Client: My target is a MEKHLA domain-containing protein from Caenibius tardaugens, possibly just one domain of it. The site is mostly strands, with adjoining loops.

Target: MVILAHGTEPDPIFFYANRTALTLFEIAAEDLIRMPSRLSAEPMERDERSLFLRAVAERNHISDYSGIRISRAGNRFRIAQATVWNLLDAGGTIHGQAACFGQWTPLERTP

Starting minibinder, 67 residues: QREFELDGVRFTVSAEDGILIERVPASFPRLSERRKRRILRRGLDAADELLDEGVKFTARMEIVPLQ

Computed backbone of the complex, before any changes:
Amino acid sequence: MVILAHGTEPDPIFFYANRTALTLFEIAAEDLIRMPSRLSAEPMERDERSLFLRAVAERNHISDYSGIRISRAGNRFRIAQATVWNLLDAGGTIHGQAACFGQWTPLERTP
Amino acid sequence: QREFELDGVRFTVSAEDGILIERVPASFPRLSERRKRRILRRGLDAADELLDEGVKFTARMEIVPLQ
């Protein structure tokens, strides 16, 4: 199971990844915590991802998310059945968003 | 339920009715961003440990205050 989280900056930066996530994204922990999370998404999907994350912010969680992600090395894969949720306090302040997923499919290069 | 303390701040992580819950004190929003990030990371590590123990992750994690 992959677990990732980013903060609340205008261009949120990752602050957490478990070992499975670091392996999948082919990135060291010290590099991941400097990386804007949008760079892990397929460039053409980044606007759609932004709208989705805003919907999560309003609804506190969404499951069954899918999309195309990119490793540090440029390998593309489709994630499926991802859950994204807000990291909320009791006053309703969001301190970040986290995602988890256990299912992904590598995308083939064009023949 | 797992209990933790980091830099004098006590918090818990549990799985209840299929939901992973991290509970932090009411002072949490006033902590420095560095301290908040450390607490959130520790909570996500605890979630990861629960998944490794076979807990099904069918719900969301939320941060709620301790009473």
């Amino acid at each position: 199971m992959v677990i990732l989280a980013h903060g609340t900056e205008p261009d949120p930066i990752f602050f957490y990844a478990n070992r499975t996530a670091l392996t999948l994204f082919e990135i060291a922990a010290e590099d991941l915590i400097r990386m804007p999370s949008r760079l892990s998404a397929e460039p053409m999907e980044r606007d759609e991802r932004s709208l989705f994350l805003r919907a999560v912010a309003e609804r506190n969680h969404i499951s069954d998310y899918s999309g195309i992600r990119i490793s540090r090395a440029g390998n593309r894969f489709r994630i499926a059945q991802a859950t994204v949720w807000n990291l909320l306090d009791a006053g309703g302040t969001i301190h970040g968003q986290a995602a988890c997923f256990g299912q992904w499919t590598p995308l083939e290069r064009t023949p | 339920q797992r209990e933790f303390e980091l830099d004098g701040v006590r918090f818990t992580v549990s799985a209840e009715d299929g939901i992973l819950i991290e509970r932090v004190p009411a002072s949490f929003p006033r902590l420095s961003e560095r301290r908040k990030r450390r607490i959130l990371r520790r909570g996500l590590d605890a979630a990861d440990e629960l998944l490794d123990e076979g807990v099904k992750f069918t719900a969301r994690m939320e941060i709620v205050p301790l009473q």

How do they meet?

Consultant: The binder's first helix lies across target I3, F15 and Y16, while its fourth strand runs beside target W85, L87 and L88. Every structure and outcome here is a model's prediction, not a measurement. Each step modifies the best design so far, the reference.

Client: Take S14→A, in the binder's second strand. The serine has no steady target contact.

Consultant: Predicted binding is about the same, so the reference stays. Alanine finds no partner either, which probably explains it.

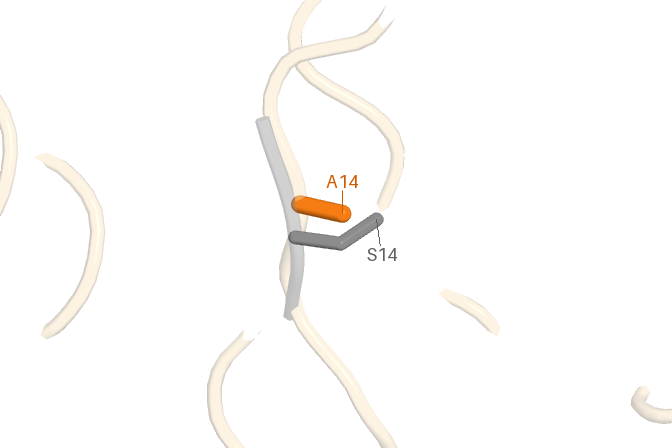
S14→A, with the old side chain gray and the new one orange; target residues, blue in close-ups, are too distant to draw here. These views use one predicted model apiece and draw its polar contacts as dashes; only those that persist from model to model count as bonds in the text.

Client: And E33→R, in the first helix? The glutamate has no lasting contact.

Consultant: Predicted binding is essentially unchanged, and the swap is set aside. Despite its opposite charge, arginine forms no steady contact.

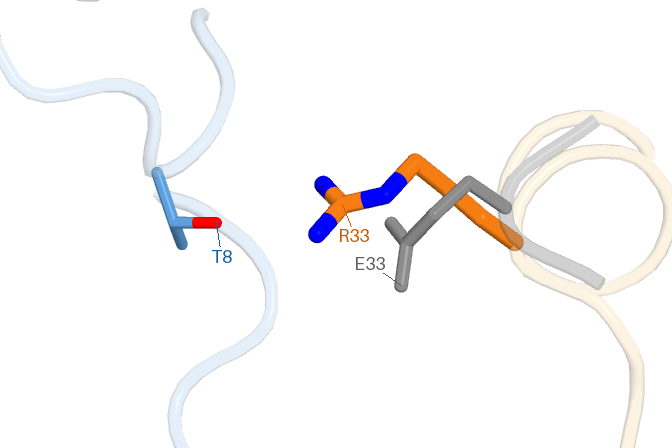
E33→R beside target T8.

Client: What about E33→R + A47→M? A47, in the same helix, only grazes target I3.

Consultant: Predicted binding is stronger, and both swaps enter the reference. R33 forms a salt bridge with target E9, and M47 rests against target I3 and W85. Since the arginine alone changes little, methionine filling a hydrophobic gap is a plausible reason, though the two may cooperate.

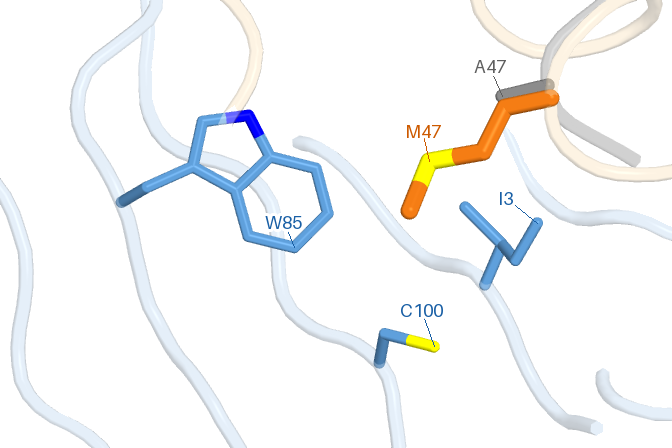
A47→M with target I3, W85 and C100.

Client: Next is P29→L + M47→Q. The loop proline brushes target D89 and H95; the methionine touches target I3 and W85.

Consultant: By the model, this is less likely to bind, so neither stays. L29 leans on target D89, but Q47 only skims target W85. A polar amide probably suits that hydrophobic patch poorly, although losing proline may also matter.

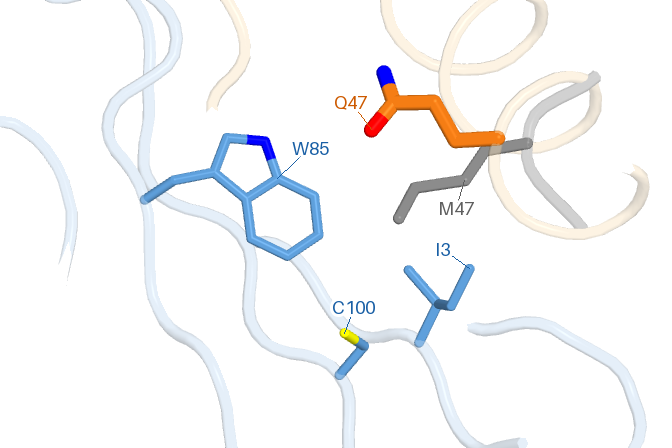
M47→Q among target I3, W85 and C100.

Client: How about T58→E, a binder loop position without steady target contact?

Consultant: Predicted binding strengthens, and E58 is kept. It has no steady partner either, though binder L40 now reaches target H95. The contacts offer no direct explanation.

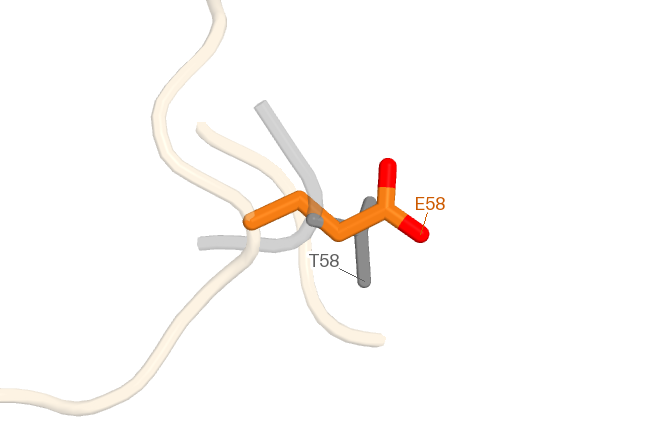
T58→E, with no target residue near enough to draw.

Client: Then K36→A + L51→K, in the first helix? K36 lies against target H95, and L51 against target M1.

Consultant: This is far less likely to bind, by the model, and the reference holds. The binder cannot be placed reliably, so its new contacts are unknown. Shortening one contacting side chain and putting a charge on another may both cost hydrophobic packing.

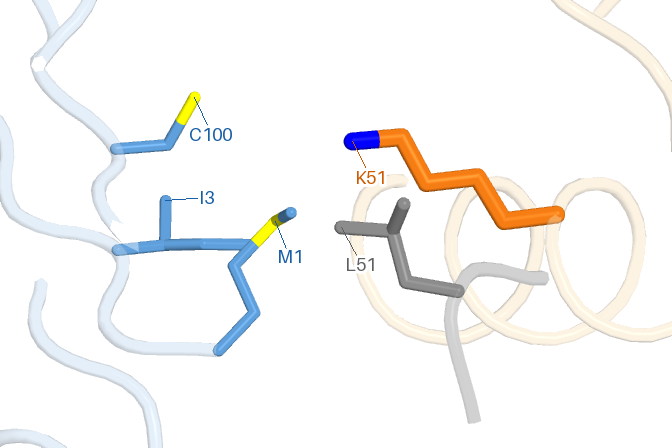
L51→K with target M1, I3 and C100.

Client: What does M61→T do? This fourth-strand methionine touches target W85 and makes a backbone hydrogen bond to it.

Consultant: Predicted binding is weaker, so methionine stays. Threonine still touches and hydrogen-bonds to target W85, and reaches target L87. However, amid other gains, binder A59 loses target C100 and binder R60 loses target W85. The short, branched side chain may seat this stretch less favorably.

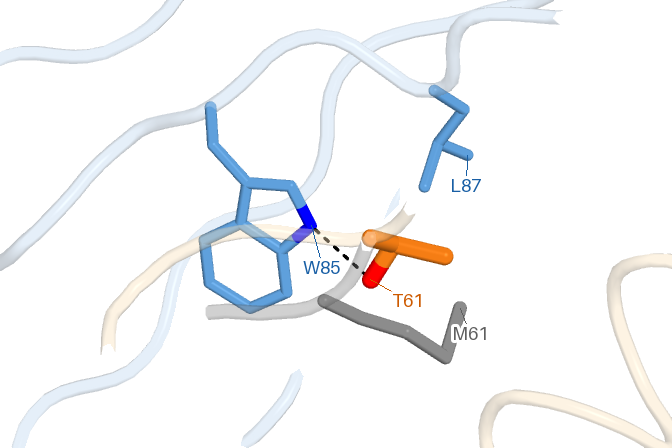
M61→T beside target W85 and L87.

Client: Consider R41→F + L44→F, in the first helix. R41 contacts target F15 and Y16; L44 contacts target Y16.

Consultant: The pair weakens predicted binding and is dropped. F41 retains only target Y16, while F44 spreads over target I3, A5, F15, Y16, L87 and A98. More contact need not mean better fit: the ring may crowd the interface, or the arginine may be missed.

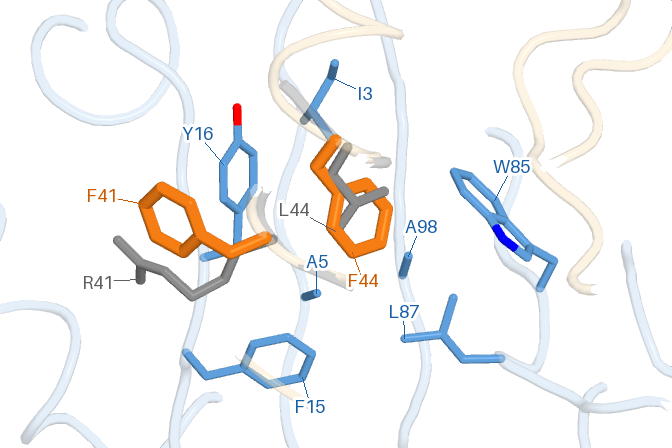
R41→F + L44→F amid target I3, A5, F15, Y16, W85, L87 and A98.

Client: And A59→P? This loop alanine sits against target C100.

Consultant: The model rates it more likely to bind, and it becomes the reference. Proline keeps that contact, while binder F28, L44 and R60 gain target D89, I3 and T83, respectively. Its ring restricts the backbone, perhaps holding the loop in a useful shape.

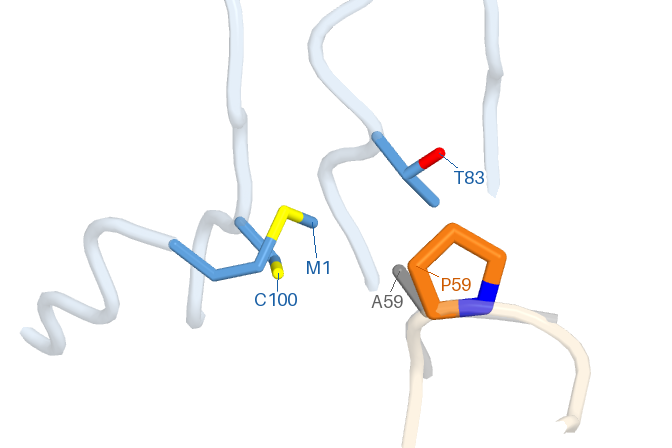
A59→P with target M1, T83 and C100.

Client: What of L20→A, in the third strand? The leucine has no steady target contact.

Consultant: Predicted binding is much weaker, so leucine remains. Alanine has no partner either, yet binder L40, L44 and R60 lose target H95, I3 and T83, respectively. Leucine may support the binder's own fold, positioning the interface from behind.

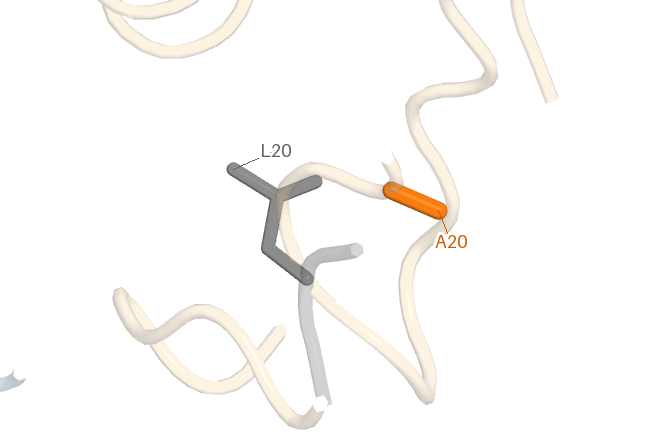
L20→A, with the old binder overlaid on the new pose and no target residue within drawing range.

Client: Now F28→Q + L40→G. Loop residue F28 touches target D89 and H95; helix residue L40 touches target F15 and H95.

Consultant: The model finds this far less likely to bind, and both are discarded. Neither new residue holds a target contact, and binder M61 loses its hydrogen bond to target W85, though binder K36 gains a salt bridge with target D89. Lost hydrophobic bulk is a likely cause, and glycine may also loosen the helix.

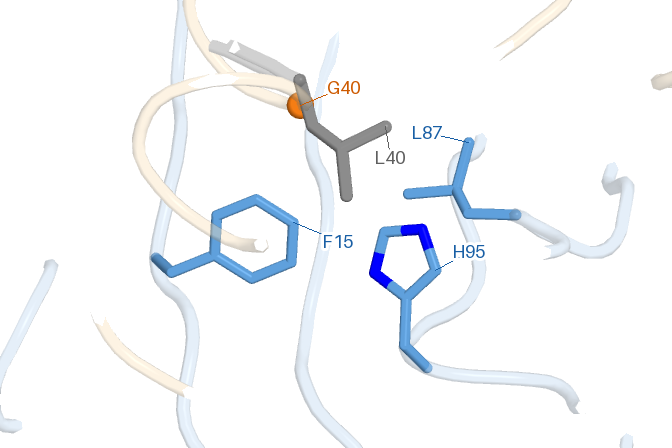
L40→G near target F15, L87 and H95.

Client: How does R37→E + D48→N fare? In the first helix, R37 forms a salt bridge with target E9 and touches target F15. D48 contacts target I3 and N18, hydrogen-bonding to the latter.

Consultant: Predicted binding is weaker; the reference stands. N48 preserves the aspartate's contacts. E37 still touches target F15 but puts negative charge near target E9, making repulsion the likelier cause, although the swaps aren't separated.

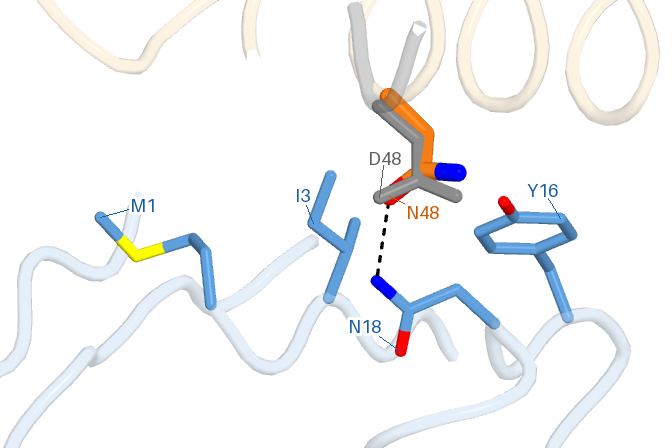
D48→N with target M1, I3, Y16 and N18.

Client: And F28→T alone, replacing the ring against target D89 and H95?

Consultant: Predicted binding weakens sharply, so F28 stays. Threonine makes no steady contact, and binder L40 trades target H95 for target L87. As with glutamine, a smaller polar side chain seems unable to replace the ring's broad surface.

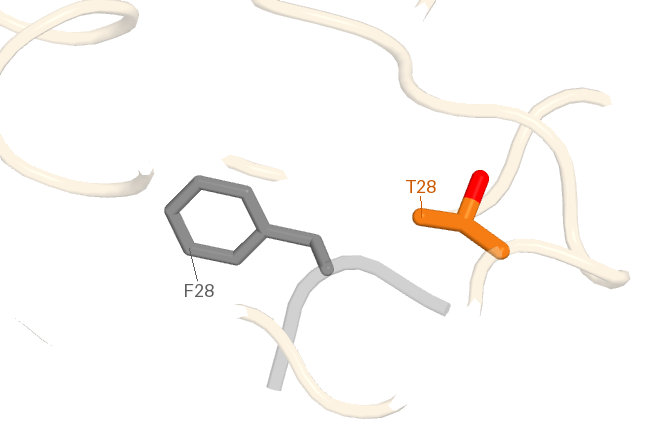
F28→T, with the old binder superimposed on the new pose and no target residue close enough to show.

Client: What about Q1→M + V64→R, at the binder's N-terminus and in its fourth strand? Neither has a steady target partner.

Consultant: Predicted binding is stronger, and both are carried forward. Neither new residue engages the target, and binder F28 loses target D89. The contacts don't explain the gain or show which swap matters.

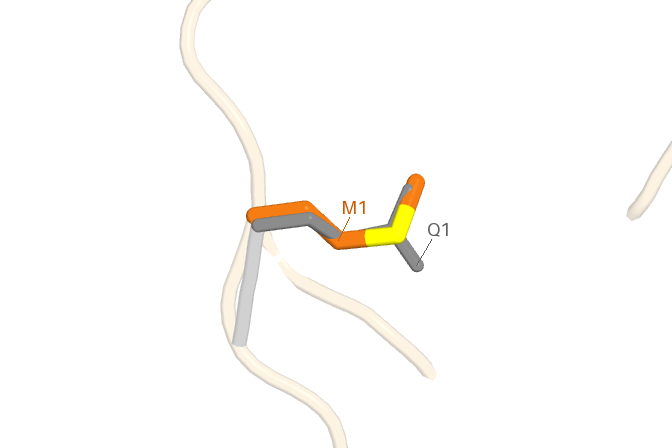
Binder Q1→M, with no target residue near enough to appear.

Client: Then P29→D? The loop proline now only brushes target D89.

Consultant: That is much less likely to bind, by the model, so proline is retained. Aspartate finds no steady contact, the binder shifts, and its M47 loses target C100. Since leucine also appears here in a design predicted weaker, proline's rigidity may matter; repulsion from target D89 could add to the cost.

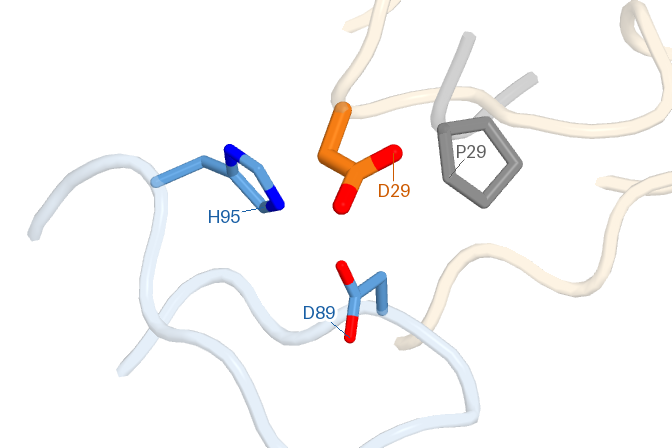
P29→D near target D89 and H95.

Client: Take L40→V + R41→Y. In the helix, L40 meets target F15 and H95, and R41 meets target F15 and Y16.

Consultant: Predicted binding is far weaker, and neither is adopted. V40 touches target F15 and L87 but misses target H95. Y41, like phenylalanine earlier, keeps only target Y16. Valine's shorter reach and lower helix preference, or a poorly fitting ring, could be responsible.

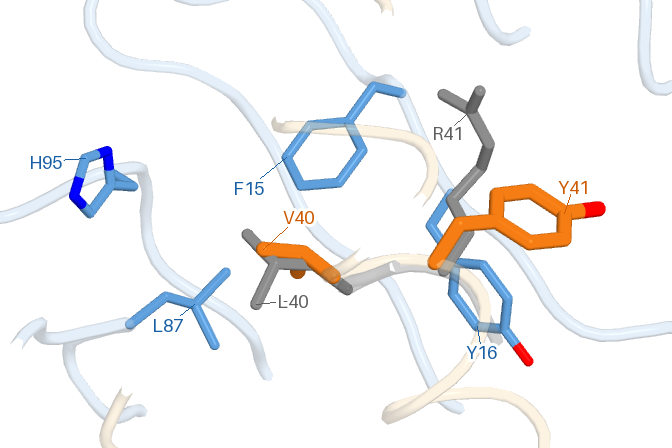
L40→V + R41→Y with target F15, Y16, L87 and H95.

Client: And K36→P, where the helix lysine rests on target H95?

Consultant: The model makes binding much less likely, so lysine stays. Proline still touches target H95, but binder L40, L44 and I63 lose target H95, I3 and L87, respectively. Lacking a backbone amide hydrogen, proline probably distorts the helix.

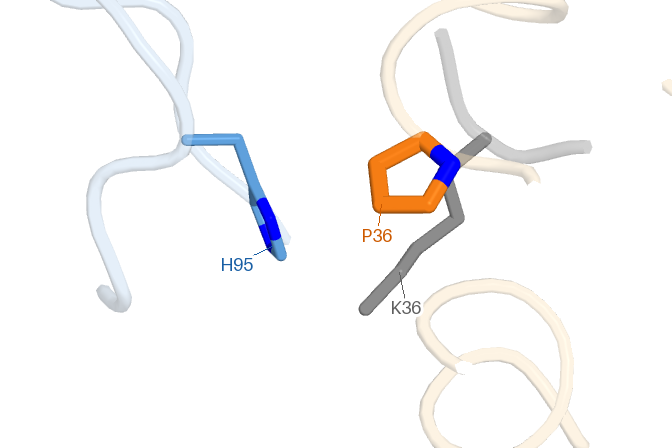
K36→P beside target H95.

Client: What happens with R37→W? The arginine pairs with target E9 and lies against target F15.

Consultant: Predicted binding is much weaker, and the reference is unchanged. Tryptophan keeps target F15 but loses the salt bridge; the binder shifts, and its R33 picks up target E9. Together with the glutamate step, this suggests that positive charge matters at binder position 37.

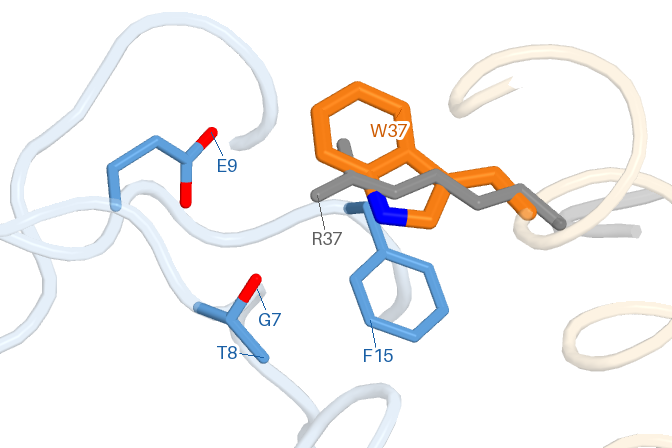
R37→W with target G7, T8, E9 and F15.

Client: Which design comes out best?

Consultant: The one carrying Q1→M + E33→R + A47→M + T58→E + A59→P + V64→R. Its predicted binding is far stronger than the start's, and its interface is modelled confidently.

Final design: MREFELDGVRFTVSAEDGILIERVPASFPRLSRRRKRRILRRGLDAMDELLDEGVKFEPRMEIRPLQ

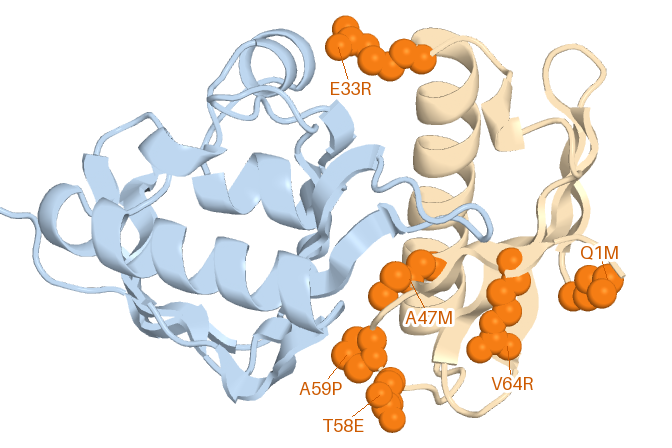
The final complex, with the target pale blue, the binder pale orange and side chains changed from the start as orange spheres.

Client: So what does this target want from a binder?

Consultant: The predictions favor a helix with aliphatic side chains fitted to the target's strands: L40 on target F15 and H95, L44 on target I3 and Y16, M47 on target I3, W85 and C100, and L51 on target M1 alongside. Charged binder residues frame them: R37 pairs with target E9, R41 covers target F15 and Y16, and D45 and D48 hydrogen-bond to target Y16 and N18, respectively.

They also favor binder F28's ring and K36's long chain against target H95, loop prolines at binder positions 29 and 59, and binder R60, M61 and I63 along the target's W85 strand. Binder L20, E58 and the M1 and R64 pair are favored without steady target contact.

By the model, avoid acidic or aromatic replacements for binder R37, smaller residues at 20, 28 or 61, and proline at 36. Paired swaps suggest, less certainly, avoiding short side chains at binder position 40, rings at 41 and 44, and polar groups at 47 and 51.